Nanobody mutations against an HxlR family regulator

The target, an HxlR family transcriptional regulator from Mucilaginibacter: MGMINVNGKVQEATCLQERAAMLDTFEALAGKWKLPILRYLSNRPDEQNTFKKIQRELGAISAKVLTQELKDLETNKLITRTVLPTKPVMVAYRVTQHGLTVIPLTDQIVQWGLNHRTELR

The starting nanobody: QVQLQESGGGLVQPGGSLRLSCAASGSIFSIDFMGWYRQVPGKERELVATINEDGVPNFADSARGRFTISRGNAKNTVYLQMNNLKPEDTAVYYCWSYEEEGGGEGTWGQGTQVTVSS

Here is the predicted structure of the unmutated complex.
């Protein structure tokens, strides 16, 4: 049961509040690639994660799809796009503090997916 | 291929102002960043300012407060308004653009000379 703060008092969320929260989550995180991108970036905080690097390492994602996914993640404040003062000039992508709060969810999603794959065998 | 054409450089006295312009043309997908770098002979090219597709700017410390950056209505043009120019602002100014869909690489213009001298 989810918990919600109303005027400083923490209480259990209603069913409608829980549904609305799930819909907000899907609005921010839905799609095949958003969670894999967040997980990829979160595991590489000390690397210069450029567009080409991300595309290559994820594999089957097109540049068009990756562009849209990165823009959506930035709009939802889950990543940043930063022009670095490097030589040569590069644009790097990083997970924000808010984006890091999603990572425990991805751990549960991965475990469910591995179990699901075994069930379908 | 994106091609960048700069204009607006020249000679100006200390305390003066210049406005640099850069227009992108050619095979354009969607330009995610445009900006300006500068280079003094014998030194490496350094950031002046960038601006993303939503109009959010980023400035080097040396430019913050004196320079403003904007994009034109079609978003394929960038402008750098330079105010209160100082002799240390003398450099070749290069336009830069970046497209994610174009493979995530930047493109440079040919450069325009800015000289601040009495």
């Amino acid at each position: 049961m989810g918990m919600i703060n109303v005027n400083g008092k923490v209480q259990e969320a209603t069913c409608l509040q829980e549904r609305a929260a799930m819909l907000d989550t899907f609005e921010a995180l839905a799609g095949k690639w958003k969670l894999p991108i967040l997980r990829y970036l979160s595991n590489r905080p000390d690397e210069q994660n450029t567009f080409k690097k991300i595309q290559r390492e994820l594999g089957a994602i097109s540049a068009k799809v990756l562009t849209q996914e990165l823009k959506d993640l930035e709009t939802n404040k889950l990543i940043t796009r930063t022009v670095l003062p490097t030589k040569p000039v590069m644009v790097a992508y990083r997970v924000t503090q808010h984006g890091l709060t999603v990572i425990p969810l991805t751990d549960q999603i991965v475990q469910w997916g591995l179990n699901h794959r075994t069930e379908l065998r | 291929q994106v091609q960048l054409q700069e204009s607006g450089g020249g000679l100006v006295q200390p305390g003066g102002s210049l406005r640099l312009s850069c227009a992108a043309s050619g095979s354009i997908f969607s330009i995610d960043f445009m900006g300006w770098y500068r280079q003094v002979p014998g030194k490496e090219r350094e950031l002046v300012a960038t601006i993303n597709e939503d109009g959010v700017p980023n400035f080097a410390d040396s430019a913050r407060g004196r320079f403003t950056i904007s994009r034109g209505n079609a978003k394929n043009t960038v402008y750098l308004q330079m105010n209160n120019l100082k002799p240390e602002d003398t450099a070749v100014y290069y336009c830069w653009s970046y497209e994610e869909e174009g493979g995530g690489e930047g493109t440079w213009g040919q450069g325009t000379q800015v000289t601040v001298s009495s």

The site spans helices (F51, K52, K53, A63, K64, T67, K71, E74), strands (R81, V83, M90, V91, Y93) and loops (T50, K87, P88, V89) of the target. At the start, binder acids pair with its basic side chains, while binder F33, Y37, W96, Y98 and W108 cover its valines. Numbering runs sequentially along each chain, without an antibody scheme.

All structures and binding effects here are computed, and none is measured. Every mutation is in the binder, and each variant is built on and compared with the template, the best design so far.

The first variant, E to K at position 100 in CDR3, scores far below the starting design. Binder E100 lies against target F51, T67 and Y93, hydrogen-bonds to Y93 and forms a salt bridge with R81. With lysine there is no reliable model of the complex, plausibly because a positive charge now faces the arginine.

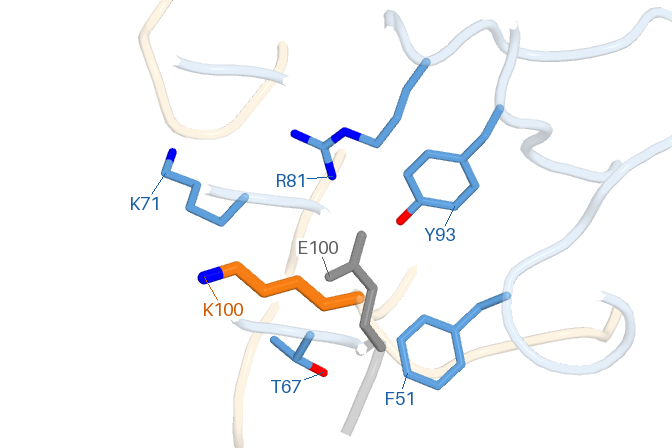
E to K at position 100 beside target F51, T67, K71, R81 and Y93, with the old side chain gray, the new one orange and target residues blue. In every panel, a dashed line is a polar contact in that particular model; only those that persist from model to model count as bonds in the text.

G to D at position 104 in CDR3 scores above the template. The glycine only grazes target F51. The aspartate rests against target T50 and K52 and hydrogen-bonds to T50 and the backbone of F51 and K52. A short carboxylate suits backbone NH groups, which may outweigh the packing lost by binder E100, E101 and E105. This variant becomes the template.

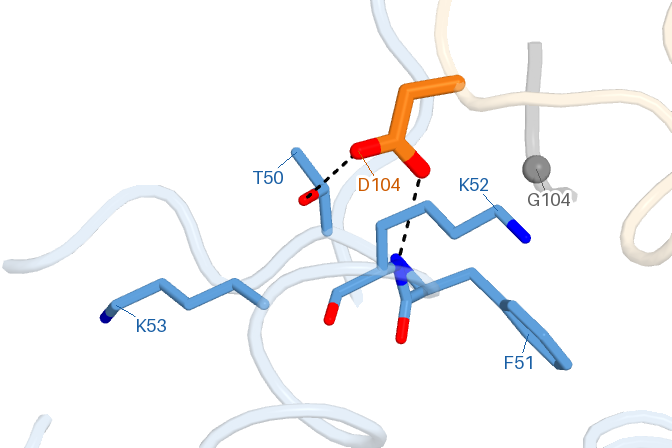
G to D at position 104, with target T50, F51, K52 and K53.

Combining E to D at position 53, G to A at position 102 and D to G at position 104 scores far below the template. No dependable binding mode emerges. The variant gives up the hydrogen bonds of D104 and shortens the CDR2 acid that pairs with target K71 and R81, but the individual effects cannot be separated.

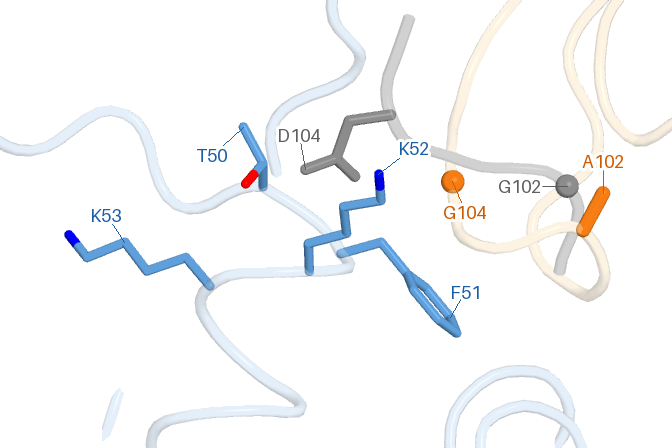
D to G at position 104 and G to A at position 102, with target T50, F51, K52 and K53.

With E to N at position 100, the design scores below the template. Asparagine still touches target F51 but loses the salt bridge to R81 and the hydrogen bonds to T67 and Y93. A shorter, neutral side chain seems a poor substitute even when polar.

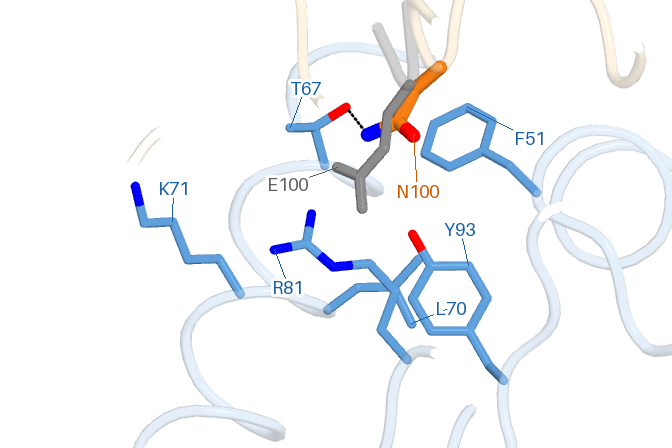
E to N at position 100, with target F51, T67, L70, K71, R81 and Y93.

A variant with E to V at position 100, E to I at position 101 and G to Q at position 103 scores below the template. Valine nestles among target F51, T67, L70, R81 and Y93, while positions 101 and 103 stay marginal before and after. The packing may not repay the lost polar bonds of E100, though no mutation is isolated.

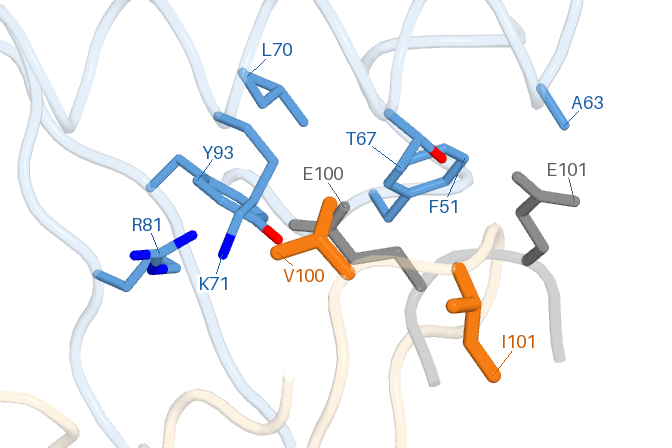
E to V at position 100 and E to I at position 101, with target F51, A63, T67, L70, K71, R81 and Y93.

On its own, E to I at position 100 scores far below the template. The complex cannot be modelled with confidence. Isoleucine cannot pair with target R81 or hydrogen-bond to Y93, again suggesting that this spot needs the carboxylate.

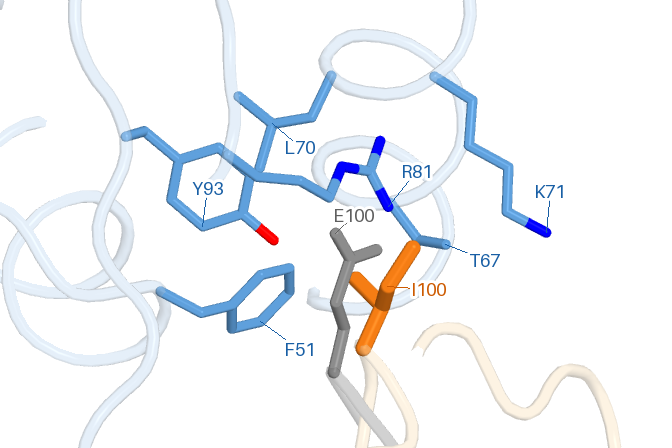
E to I at position 100, with target F51, T67, L70, K71, R81 and Y93.

E to D at position 53 in CDR2, now alone, scores above the template. In this model the shorter acid keeps the salt bridge to target K71 but not R81, and both it and binder D54 sit near the like charge of target E74. These contacts do not explain the gain. D53 is carried forward, and seems unlikely to have caused the earlier triple variant's drop by itself.

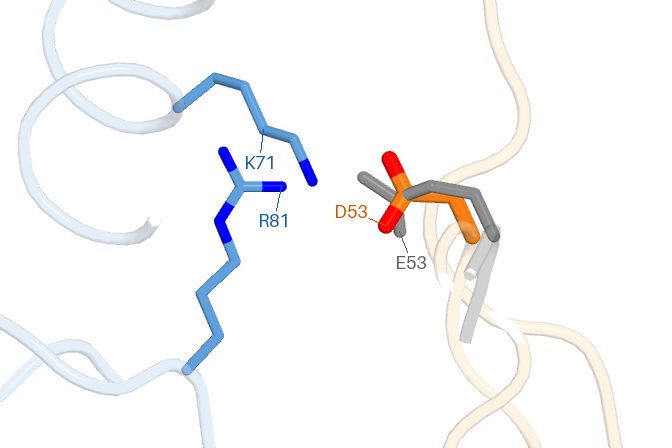
E to D at position 53, with target K71 and R81.

After E to Q at position 99 in CDR3, the design scores level with the template. Neither residue makes lasting contact with the target, so this charge appears dispensable. Binder E101 gains a hydrogen bond to the backbone of target K64, but the template is unchanged.

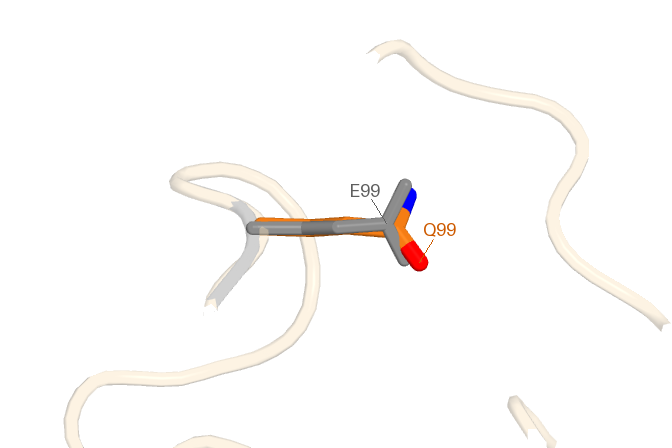
E to Q at position 99, with no target residue near enough to draw.

Together, D to P at position 32, F to I at position 33 and D to N at position 104 score far below the template. In CDR1, proline drops the salt bridge to target R81, while isoleucine keeps phenylalanine's contacts with R81, V83 and V91. Asparagine still hydrogen-bonds to target T50 but loses the backbone bonds to F51 and K52 and the contact with M90. Any of these mutations could contribute.

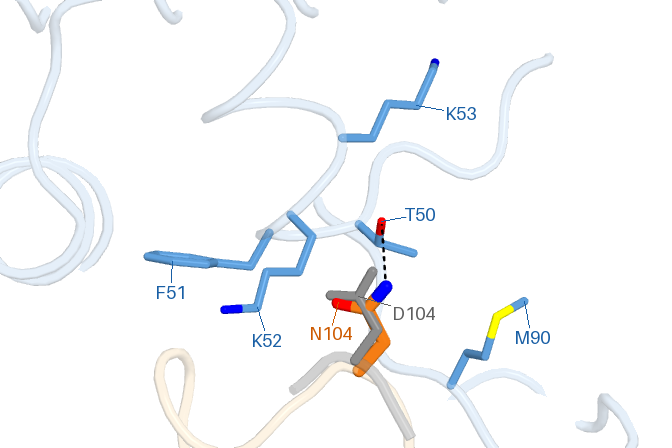
D to N at position 104, with target T50, F51, K52, K53 and M90.

The combination of D to E at position 32, E to T at position 100 and D to L at position 104 scores far below the template. It yields no trustworthy placement on the target. Position 32 stays acidic, so losing the CDR3 carboxylates that engage target R81 and the stretch from T50 to K52 is the likelier cause.

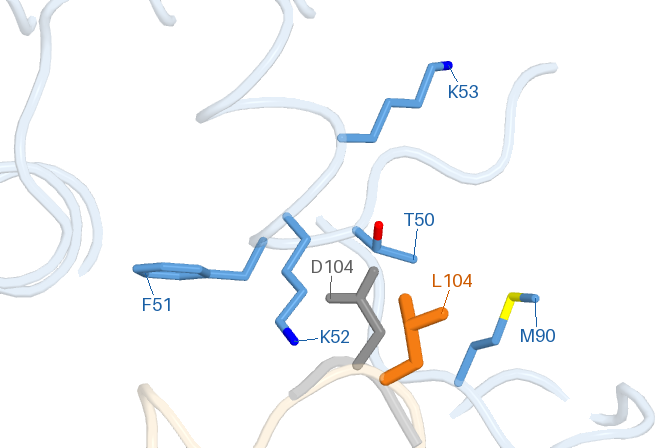
D to L at position 104, with target T50, F51, K52, K53 and M90.

E to I at position 105 in CDR3 scores far below the template. Both side chains lie against target P88, and the only contact lost is a hydrogen bond from binder Y98 to target Y93. That hardly explains so large a drop. The negative charge may help near this lysine-rich surface.

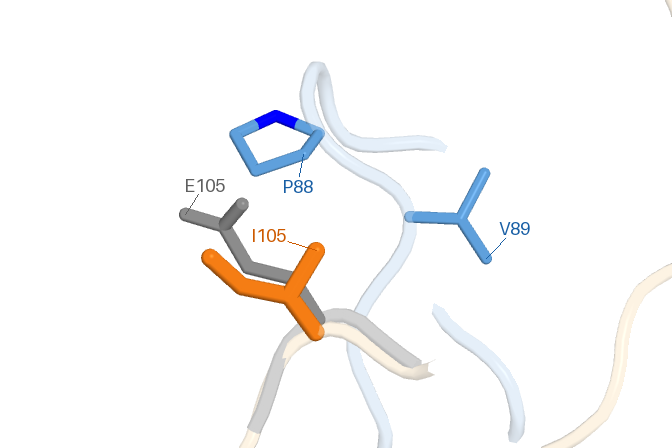
E to I at position 105, with target P88 and V89.

For F to L at position 33, the result scores far below the template. Phenylalanine spans target R81, V83 and V91, whereas leucine no longer reaches V83. The broad aromatic ring probably covers this patch of strand better than a smaller, branched side chain.

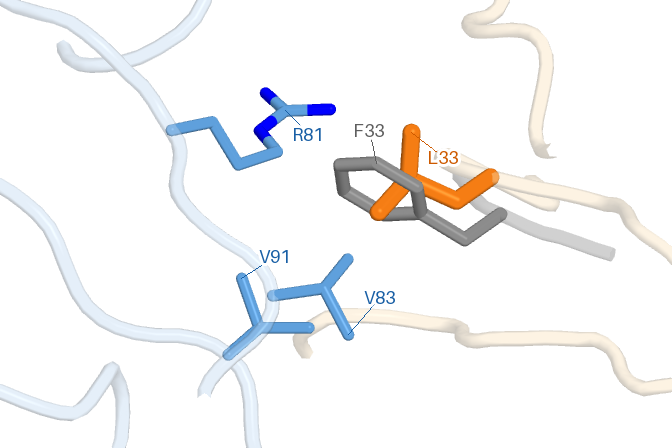
F to L at position 33, with target R81, V83 and V91.

A variant carrying S to N at position 30, D to G at position 32 and G to A at position 102 scores above the template. Position 30 has no stable contact either way, G32 gives up the salt bridge to target R81, and A102 just brushes K52. Binder E101 now hydrogen-bonds to target T67 and, through its backbone, to K52, while binder Y98 and E100 lose hydrogen bonds to Y93 and T67 respectively. CDR3 may be settling differently, but no single mutation can be credited. All three join the template.

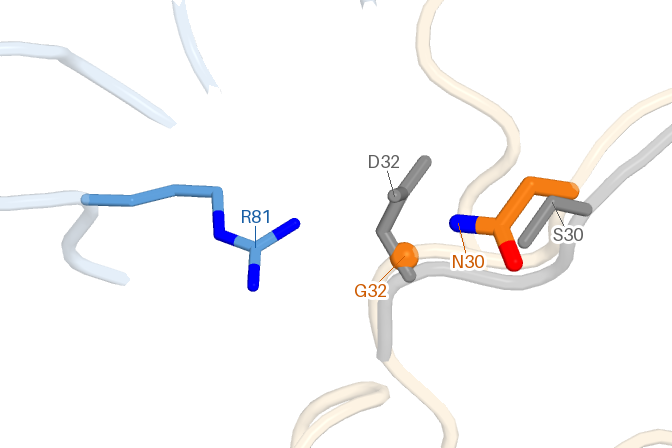
D to G at position 32 and S to N at position 30, with target R81.

Making F to L at position 33, D to G at position 104 and E to F at position 105 gives a design that scores far below the template. Its position on the target is uncertain. Leucine at 33 is already costly alone, and the other mutations remove acids facing target K52 and P88, so the losses may compound.

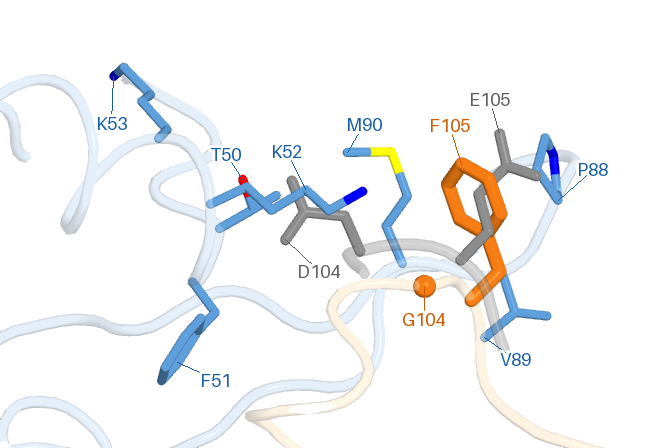
D to G at position 104 and E to F at position 105, with target T50, F51, K52, K53, P88, V89 and M90.

Jointly, D to E at position 54, E to D at position 101 and E to R at position 105 score below the template. The longer acid at 54 loses its salt bridge to target K71. The shorter one at 101 keeps A63 but loses T67 and K52, and arginine still touches P88. Side-chain length and the charge reversal may both matter.

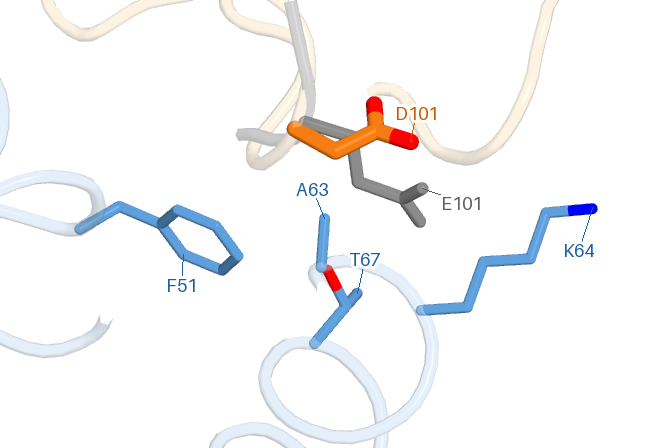
E to D at position 101, with target F51, A63, K64 and T67.

G to S at position 106 in CDR3 scores about even with the template. Both residues only skim target V89. Binder Y98 gains contact with target M90 and a hydrogen bond to the V91 backbone, while binder E101 and D104 lose some contact with K52. These shifts may cancel, and glycine stays.

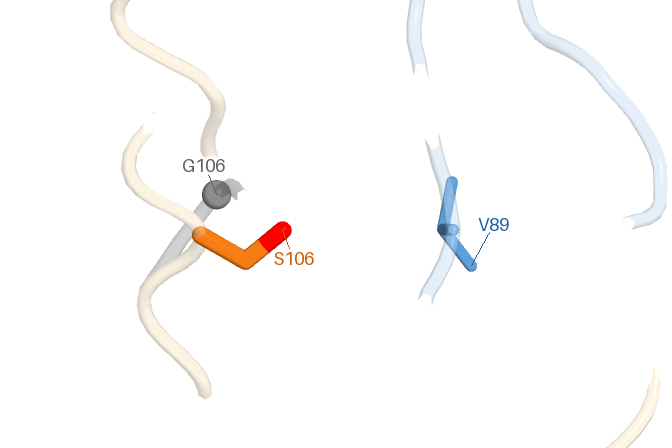
G to S at position 106, with target V89.

G to A at position 106 scores below the template. Alanine loses the faint contact with target V89, and binder E101, D104 and E105 lose packing on target T67, M90 and P88 respectively, though E101 gains F51. Since serine is tolerated, size alone does not explain the result.

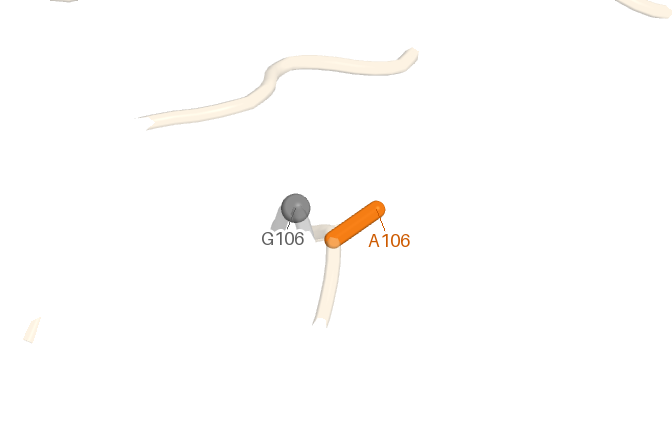
G to A at position 106, with no target residue near enough to draw.

The best design carries N30, G32, D53, A102 and D104. It scores far above the start, with a confidently predicted interface in which D53 reaches both target K71 and R81.

Its sequence: QVQLQESGGGLVQPGGSLRLSCAASGSIFNIGFMGWYRQVPGKERELVATINDDGVPNFADSARGRFTISRGNAKNTVYLQMNNLKPEDTAVYYCWSYEEEAGDEGTWGQGTQVTVSS

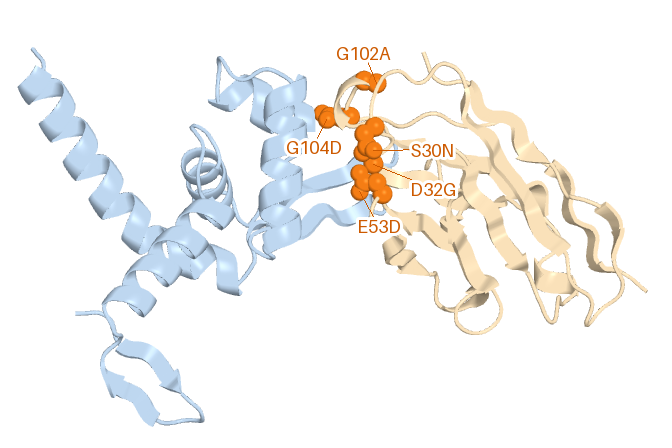
The final complex, target pale blue and binder pale orange, with side chains that differ from the start as orange spheres.

Against this target, the predictions favor well-placed acids beside an aromatic patch. The clearest preferences are glutamate at binder position 100 for target R81, aspartate at 104 for target T50 and the F51 and K52 backbone, aspartate at 53 for K71, glutamate at 105 and phenylalanine at 33 over V83 and V91. Binder D54 and E101 add polar contacts but are never varied alone. Binder Y37, W96, Y98 and W108 on the target's valines, and E44 at target K87, are part of the modelled interface but untested.

The predictions disfavor basic, neutral or hydrophobic replacements at 100, removal of the acids at 104 and 105, leucine at 33 and alanine at 106. Not every acid is needed: position 99 tolerates glutamine, and the best design does without D32.